User: What is the target, and where does the antibody sit on it?

Expert: It is a YceI family protein from Actinomycetes, possibly a single domain. The site is mostly a face of beta strands, bordered by loops and a short helical stretch. No experiments stand behind the structures or binding effects here; all are computed.

User: Here is the target sequence: MSTLDSVTLPVPTQGVYRIDPERSVVRVSTRAMFGLLPVRGTVRVGGGVLRVVTPTENSSVEAVIRADTFDTANQERDEHVRSADFLNTTAYPEFVFTGDRWSIARGRPVLHGQLTVRGITGPVDVTLKSLSQRGGELTAQATARVDRYAFGITRSRGLAGRHLRIDIEVVAAT

My starting antibody Fv, numbered sequentially along each chain, is: VH: QVKLVESGGGVVQPGRSLRLSCEASGFTFPIFGIHWVRQAPGKGLEWVAVIRTSGSNKYYADSVKGRFTISRDNSKNTVFMQMDSLRAEDTAVYYCHRGFELELADLGYWGQGTLVTVSS VL: DIQMTQSPSTLSASVGDRVTITCRASQSIFDELAWYQQKAGKAPKLLIYKGSDLESGVPSRFSGSGSETDFTLTISSLQPDDVATYYCQQGYSPEDTFGQGTKVEIK

Modelled complex:
Amino acid sequence: MSTLDSVTLPVPTQGVYRIDPERSVVRVSTRAMFGLLPVRGTVRVGGGVLRVVTPTENSSVEAVIRADTFDTANQERDEHVRSADFLNTTAYPEFVFTGDRWSIARGRPVLHGQLTVRGITGPVDVTLKSLSQRGGELTAQATARVDRYAFGITRSRGLAGRHLRIDIEVVAAT
Amino acid sequence: QVKLVESGGGVVQPGRSLRLSCEASGFTFPIFGIHWVRQAPGKGLEWVAVIRTSGSNKYYADSVKGRFTISRDNSKNTVFMQMDSLRAEDTAVYYCHRGFELELADLGYWGQGTLVTVSS
Amino acid sequence: DIQMTQSPSTLSASVGDRVTITCRASQSIFDELAWYQQKAGKAPKLLIYKGSDLESGVPSRFSGSGSETDFTLTISSLQPDDVATYYCQQGYSPEDTFGQGTKVEIK
Repeated sequence: MSTLDSVTLPVPTQGVYRIDPERSVVRVSTRAMFGLLPVRGTVRVGGGVLRVVTPTENSSVEAVIRADTFDTANQERDEHVRSADFLNTTAYPEFVFTGDRWSIARGRPVLHGQLTVRGITGPVDVTLKSLSQRGGELTAQATARVDRYAFGITRSRGLAGRHLRIDIEVVAAT
Repeated sequence: QVKLVESGGGVVQPGRSLRLSCEASGFTFPIFGIHWVRQAPGKGLEWVAVIRTSGSNKYYADSVKGRFTISRDNSKNTVFMQMDSLRAEDTAVYYCHRGFELELADLGYWGQGTLVTVSS
Repeated sequence: DIQMTQSPSTLSASVGDRVTITCRASQSIFDELAWYQQKAGKAPKLLIYKGSDLESGVPSRFSGSGSETDFTLTISSLQPDDVATYYCQQGYSPEDTFGQGTKVEIK
């Protein structure tokens, strides 16, 4: 019996679940203007896999996020975010994440992984909020916080907050 | 180009120790699990150990469990295997191997191997 | 550990023959299977991943099929350059175990 089985979330069936880019959403939130204005955006998932094994804590997640799809509904801000001063999406069109270690924090599963942004790789923890399964399909909601300074994104123009809140909804099918 | 280079092989007496190193380049090393695979002379491939991306999740074949320790230093793009209490049956070419764990990258890269000979 | 059983252990065929090698897993590994070719004195070379996906630069006469527990590597027309030992490897569990190998020879 895996350690993850002791939390209140359902235990997923063993399998290899492919992320559905069309039904998966990554939302990014921060504040601009020294904290006075909320800024919200989305970025699209390019693909990935959820490998659910036994015991469940040996499970892993791999994902590619299309950095060049970053969209805050503000053309000037989005052009700056894509520029060489920020994400440099011409040279680095994708974020890549691999998560392969689990723990429990405050009664919730936490996936520990490595995220690559503009050629810099650093640790990111993903907290699982919900999980449901219907047939060969998993739906999960998760959250993370990303410190943009850890990835060399230290300029404040267009993105005032250092820590970005990430809200994730993933649909994956076997 | 993805490159894996093993080192540290040699001839040692039974009961002694060796430390193997595998230096990686040409890919984003920290996001991959890295394996050691060995091949005794004239025999098939035998999976030996793996270390996952964080360095804390490690798995070993039963034949080496308790004697071998895998570790990694992501800042140096290097994986190590400390081999203690070596036996004659540990004689093999040891390969560093990036498996097909990540759907998103070229899979199945191997080093050229380093020979470990355990004999009196 | 997931056990991988290959058959046959040795296979002898003529140039141009269709060659089939099988690999059986002791439990479902879904599509997480790779096939390798190893020539004497060399490191293994990836041929097929995810059960059926052909690696870049591998001749199209190689193909893979199967899922779950039963997998097949096929060489549609055996060539002299295909003399080698072939291995399957599962990647579903962290212990990425191998089959015993199949040595392919020309008659």

How is the interface arranged?

Expert: The heavy-chain CDR-H2 loop meets target N58, D100 and R101, while CDR-H3 reaches target R18 and E62. The light chain covers target Q14 to V16 and R51 to V53, and also meets R18.

User: Heavy-chain Y59 packs against target N58 and hydrogen-bonds to it. Does Y59→H strengthen or weaken the complex?

Expert: It is predicted to strengthen it, making this the best design so far. Histidine only grazes N58, and heavy-chain S54 replaces N57 against target R101. These contacts do not explain the gain.

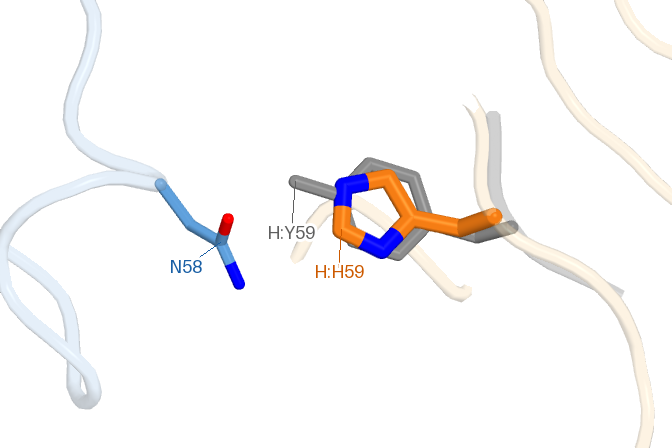
Heavy-chain Y59→H beside target N58, with the old side chain gray, the new one orange and target residues blue. Throughout, dashed lines are the polar contacts of just the one model drawn; the text goes by what most predictions agree on, which may be fewer bonds.

User: Light-chain Y92 lies against target V16, V52 and V53 and hydrogen-bonds to the G15 and V52 backbones. Is Y92→M a gain-of-affinity mutation?

Expert: No, predicted affinity falls, so tyrosine stays. Methionine rests on target Q14, G15 and V16 but loses the other contacts. A flexible chain probably covers this patch less well than a flat ring.

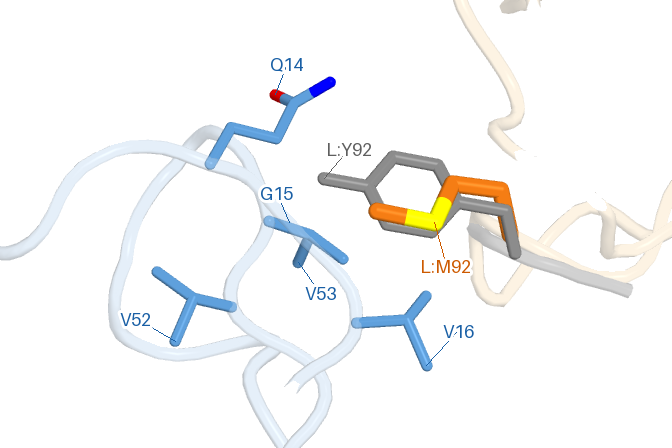
Light-chain Y92→M with target Q14, G15, V16, V52 and V53.

User: Light-chain F30 rests on target Q14 to V16, and light-chain E32 touches V16 and forms a salt bridge with R51. With F30→Y and E32→Q, is the complex more or less stable?

Expert: More stable in the model, and both carry forward. Tyrosine adds a hydrogen bond to the target Q14 backbone, while glutamine keeps its packing and holds R51 through a neutral hydrogen bond. Either could be responsible, but a charge at position 32 seems dispensable.

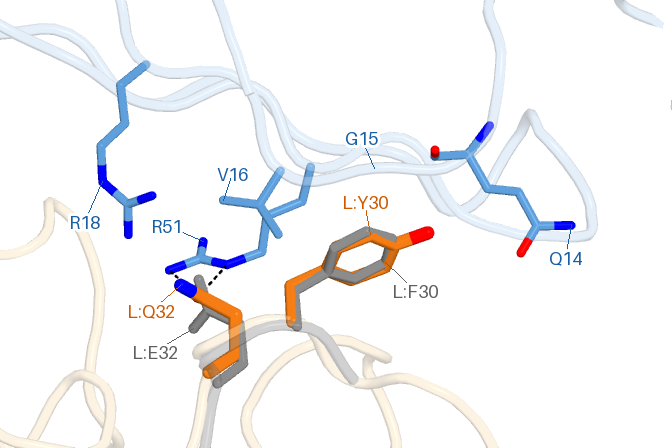
Light-chain F30→Y and E32→Q with target Q14 to V16, R18 and R51.

User: Light-chain P94 sits against target N58. Does P94→H make the antibody stick better?

Expert: No, predicted binding is much worse, so proline stays. Histidine hardly reaches N58, and light-chain Q32 stops packing against target R51. Proline's rigidity may hold CDR-L3 in a shape that suits the surface.

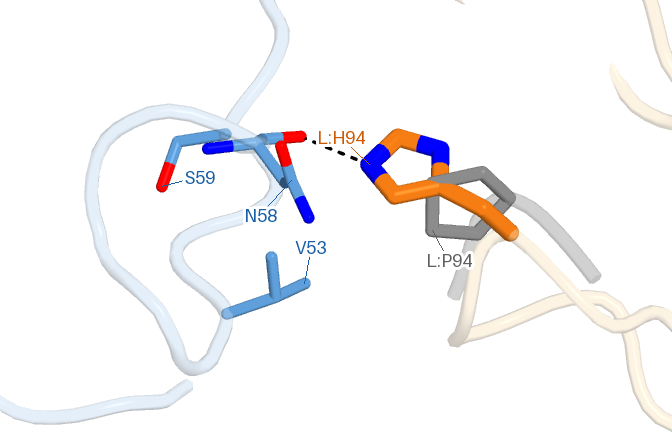
Light-chain P94→H near target V53, N58 and S59.

User: Heavy-chain R52 hydrogen-bonds to the target N58 and D100 backbones and pairs with D100's charge. Heavy-chain E103 pairs with target R18 and touches V49. R52→H with E103→Y: keep or toss?

Expert: Toss; computed binding worsens sharply, with no reliable placement on the target. Losing two salt bridges is a plausible cause, though the mutations' shares cannot be separated.

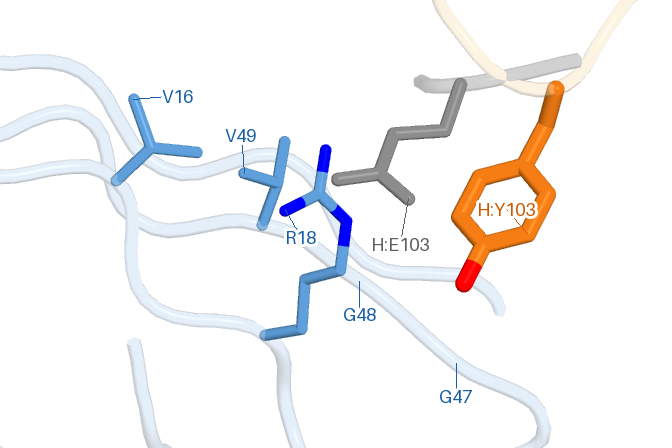
Heavy-chain E103→Y, overlaid on the earlier design's pose, near target V16, R18 and G47 to V49.

User: Heavy-chain F100 only brushes target R51. Briefly, how does F100→M change binding?

Expert: It leaves predicted binding about as is, and is not adopted. The methionine's backbone hydrogen-bonds to R51, and heavy-chain E103 gains a salt bridge to R51 and a backbone hydrogen bond to target E62. Those additions bring no clear advantage.

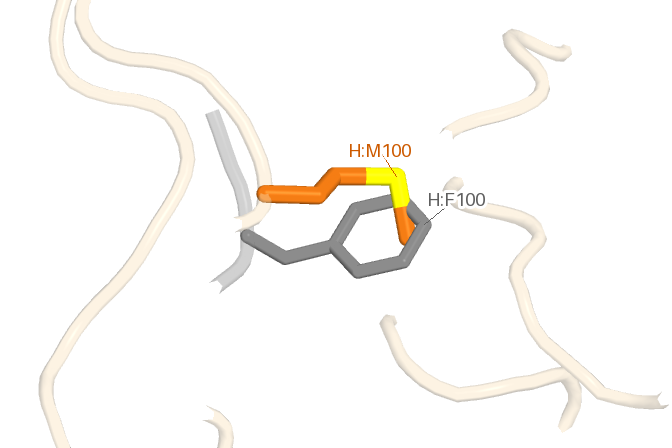
Heavy-chain F100→M, with no target residue close enough to draw.

User: Besides that lightly touching F100, there is light-chain K50, whose positive charge lies near target R18. Does heavy-chain F100→D with light-chain K50→Y strengthen or weaken the complex?

Expert: It weakens it greatly in the prediction, leaving no trustworthy pose, so both are dropped. Removing a like-charge pairing sounds helpful, but tyrosine may crowd the site, or aspartate may unsettle CDR-H3 where a hydrophobic residue fits.

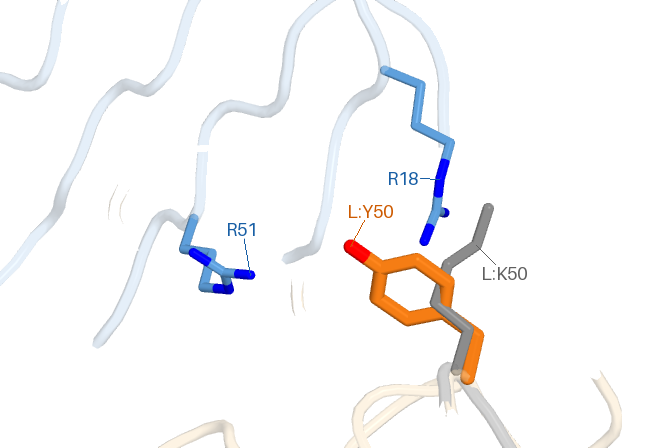
Light-chain K50→Y, overlaid on the earlier design's pose, near target R18 and R51.

User: Heavy-chain T53 touches target T98 and D100, hydrogen-bonding to D100 through backbone and side chain. Light-chain D31 forms a salt bridge with target R18. Do T53→S and D31→L improve affinity?

Expert: No, predicted affinity drops steeply, the pose becomes uncertain, and neither is kept. Serine retains the hydroxyl but lacks threonine's methyl, while leucine cannot pair with arginine. Either loss could matter.

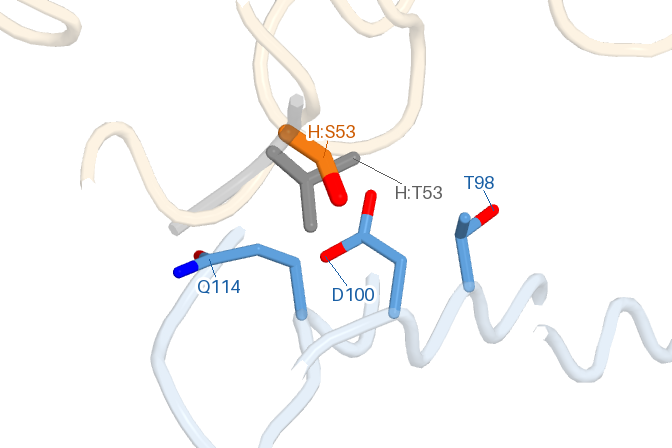
Heavy-chain T53→S, overlaid on the earlier design's pose, near target T98, D100 and Q114.

User: Heavy-chain H59 grazes target N58, and heavy-chain A105 has no consistent target contact. With H59→Y and A105→I, is the complex more or less stable?

Expert: More stable, as modelled, so this becomes the best design so far. Tyrosine regains its packing and hydrogen bond with N58. Heavy-chain N57 again displaces S54 at target R101, and R52 loses its salt bridge to target D100. Isoleucine makes no lasting contact here. Since histidine alone outperformed tyrosine earlier, isoleucine may help indirectly by shaping CDR-H3, but no variant isolates it.

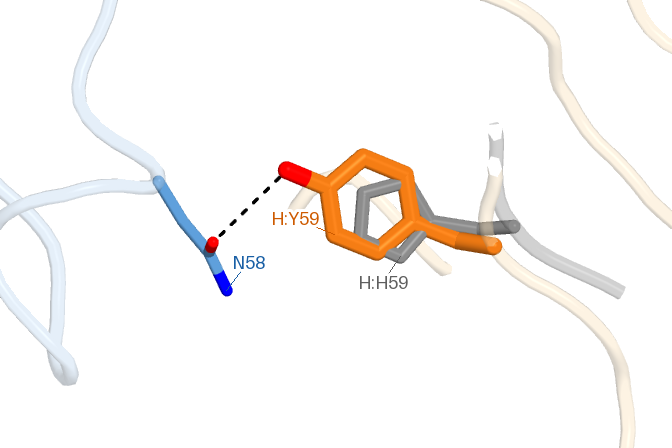
Heavy-chain H59→Y beside target N58.

User: Heavy-chain T28 skims target T116 and T121, and heavy-chain E103 still meets target R18 and V49. Do T28→Y and E103→W make the antibody stick better?

Expert: No, predicted binding is far worse, with no dependable pose, so both are discarded. Both variants with a ring at 103 fare badly, suggesting that R18 favors an acidic partner there, although each carries another mutation.

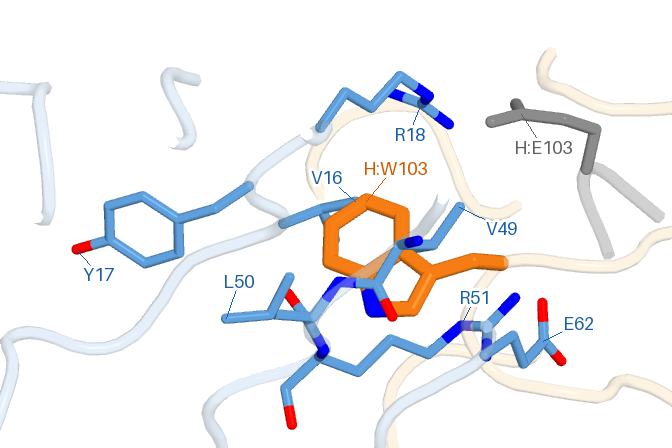
Heavy-chain E103→W, overlaid on the earlier design's pose, near target V16 to R18, V49 to R51 and E62.

User: Heavy-chain E101 lightly touches target R51 and E62. Light-chain Y92 covers target V16, V52 and V53, hydrogen-bonding to the V52 backbone. E101→Y with Y92→T: keep or toss?

Expert: Toss; modelled binding suffers badly. The new tyrosine makes the same faint contacts as glutamate, while threonine retains only a slight touch on V53. Uncovering the valine patch is the likelier cause, though heavy-chain charge loss could contribute.

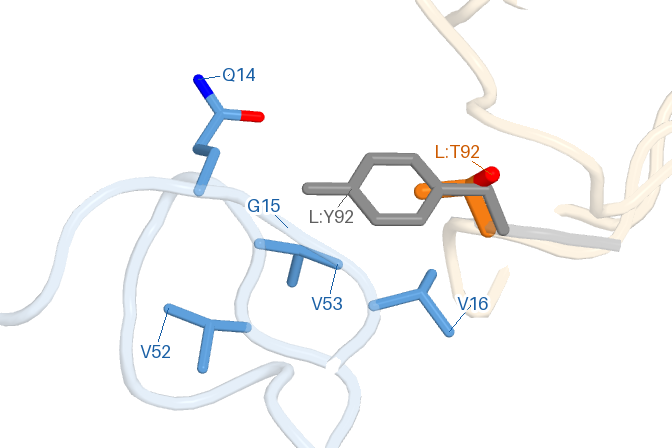
Light-chain Y92→T with target Q14 to V16, V52 and V53.

User: Heavy-chain L104 just reaches target E62, and light-chain Y92 keeps those same contacts. How do L104→F and Y92→S change binding?

Expert: They severely erode predicted binding and yield no credible pose, so neither stays. Serine is probably too small to cover the valines, and phenylalanine may fit poorly at 104.

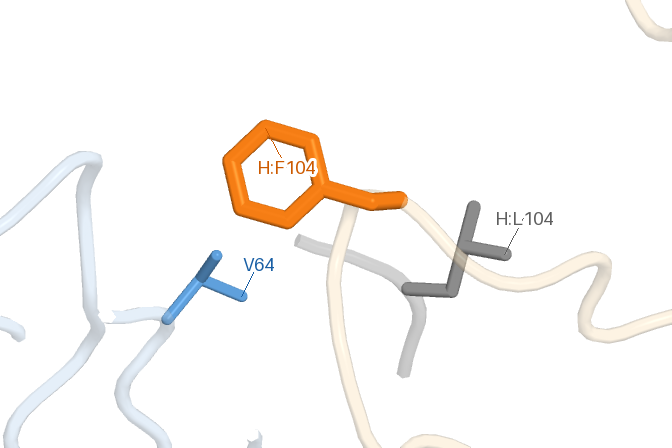
Heavy-chain L104→F, overlaid on the earlier design's pose, near target V64.

User: Heavy-chain S54 brushes target D100 and R101. Does S54→D, with Y92→F at that same light-chain position, strengthen or weaken the complex?

Expert: It is predicted to strengthen it, and both join the best design so far. Aspartate packs against R101 and forms a salt bridge with it. Phenylalanine gives up target V52 but spreads across Q14 to V16, R51 and V53. The credit cannot be divided, but the ring appears to matter more than its hydroxyl.

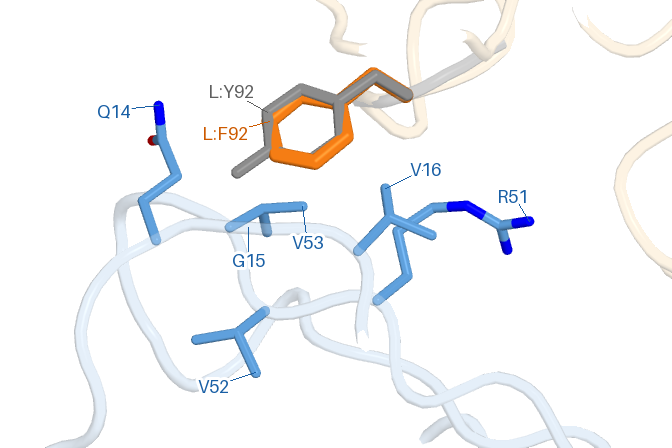
Light-chain Y92→F with target Q14 to V16 and R51 to V53.

User: Heavy-chain S56 makes slight contact with target R101, and light-chain F92 spans the patch just described. Do S56→D and F92→V improve affinity?

Expert: No, computed affinity is much lower and the placement is unreliable, so both are dropped. Valine is hydrophobic but likely too short to span the patch. Another aspartate so near heavy-chain D54 may also be unfavorable.

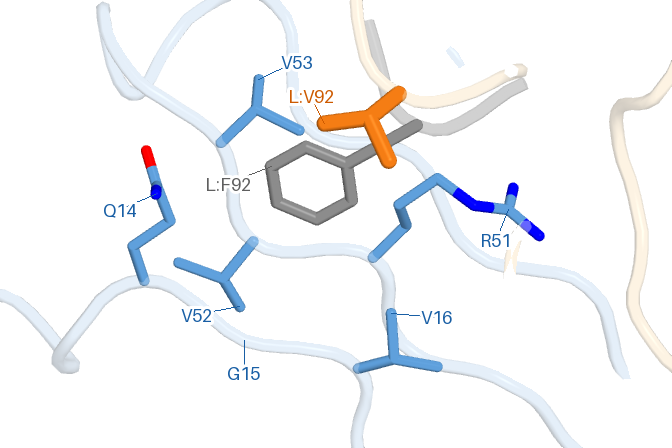
Light-chain F92→V, overlaid on the earlier design's pose, with target Q14 to V16 and R51 to V53.

User: Heavy-chain I31 hydrogen-bonds to target T98 through its backbone, and light-chain S28 has no regular target contact. With I31→T and S28→L, is the complex more or less stable?

Expert: About equally stable in the prediction, so neither is adopted. Threonine keeps the backbone bond and adds a hydrogen bond to target T116, leucine grazes target Q14, and heavy-chain E103 gains a salt bridge to target R51. These edge positions seem tolerant.

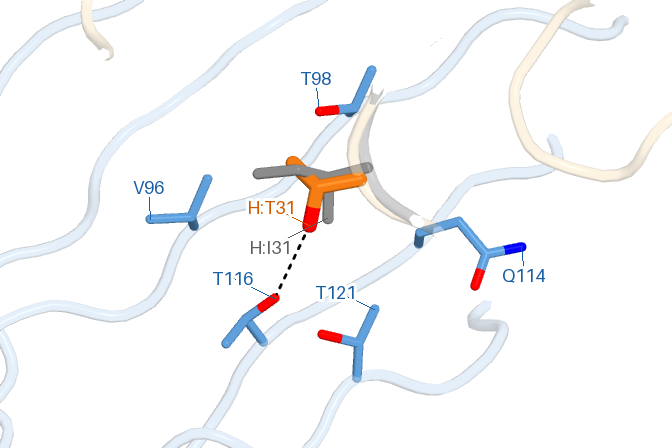
Heavy-chain I31→T near target V96, T98, Q114, T116 and T121.

User: Light-chain Y30 and F92 both cover target Q14 to V16. Y30 also hydrogen-bonds to the Q14 backbone, and F92 reaches R51 and V53. Do Y30→L and F92→L make the antibody stick better?

Expert: No, predicted binding is far worse, and the rings stay. Leucine 30 retains only G15 and leucine 92 only V53, although heavy-chain R52 gains packing on target N58. Branched side chains apparently cannot replace these broad, flat surfaces.

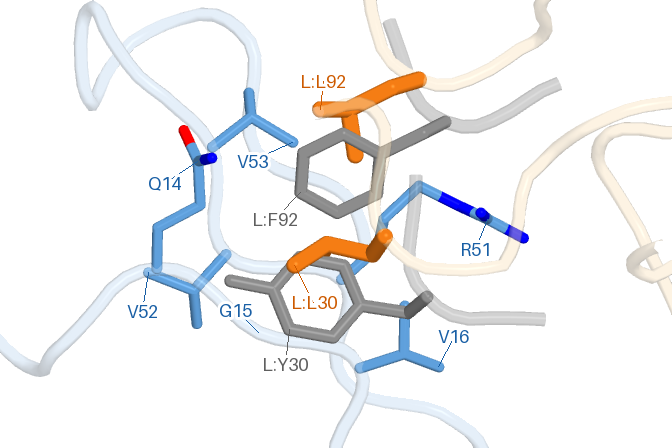
Light-chain Y30→L and F92→L with target Q14 to V16 and R51 to V53.

User: Which design is best overall, and what does this target want?

Expert: The best carries heavy-chain S54→D and A105→I, plus light-chain F30→Y, E32→Q and Y92→F. It is predicted to bind far better than the start, with a confidently modelled interface.

Its sequence is: VH: QVKLVESGGGVVQPGRSLRLSCEASGFTFPIFGIHWVRQAPGKGLEWVAVIRTDGSNKYYADSVKGRFTISRDNSKNTVFMQMDSLRAEDTAVYYCHRGFELELIDLGYWGQGTLVTVSS VL: DIQMTQSPSTLSASVGDRVTITCRASQSIYDQLAWYQQKAGKAPKLLIYKGSDLESGVPSRFSGSGSETDFTLTISSLQPDDVATYYCQQGFSPEDTFGQGTKVEIK

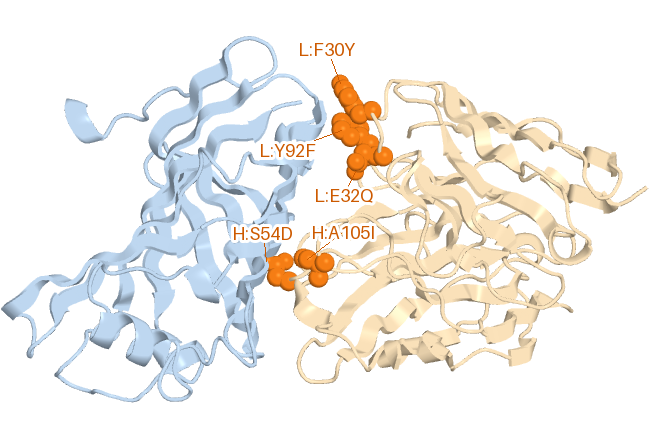
The final complex, with the target pale blue, the antibody pale orange and side chains that differ from the start as orange spheres.

The predictions favor aromatic rings at light-chain 30 and 92 over the target's Q14 to V16 and R51 to V53 patch, with light-chain Q32 hydrogen-bonding to R51 and P94 against N58. They favor acids facing the target's arginines: heavy-chain E103 and light-chain D31 at R18, and heavy-chain D54 at R101. Heavy-chain R52, T53 and N57 supply hydrogen bonds around target D100, while Y59 meets N58. In the final model, hydrophobic heavy-chain L104 lies across target G47 to V49, E62 and V64, and I105 reaches V96.

The predictions argue against nonaromatic residues at light-chain 92, histidine at light-chain 94, and uncharged replacements for the acids facing R18. Much of this evidence comes from paired mutations, so individual preferences remain inferences.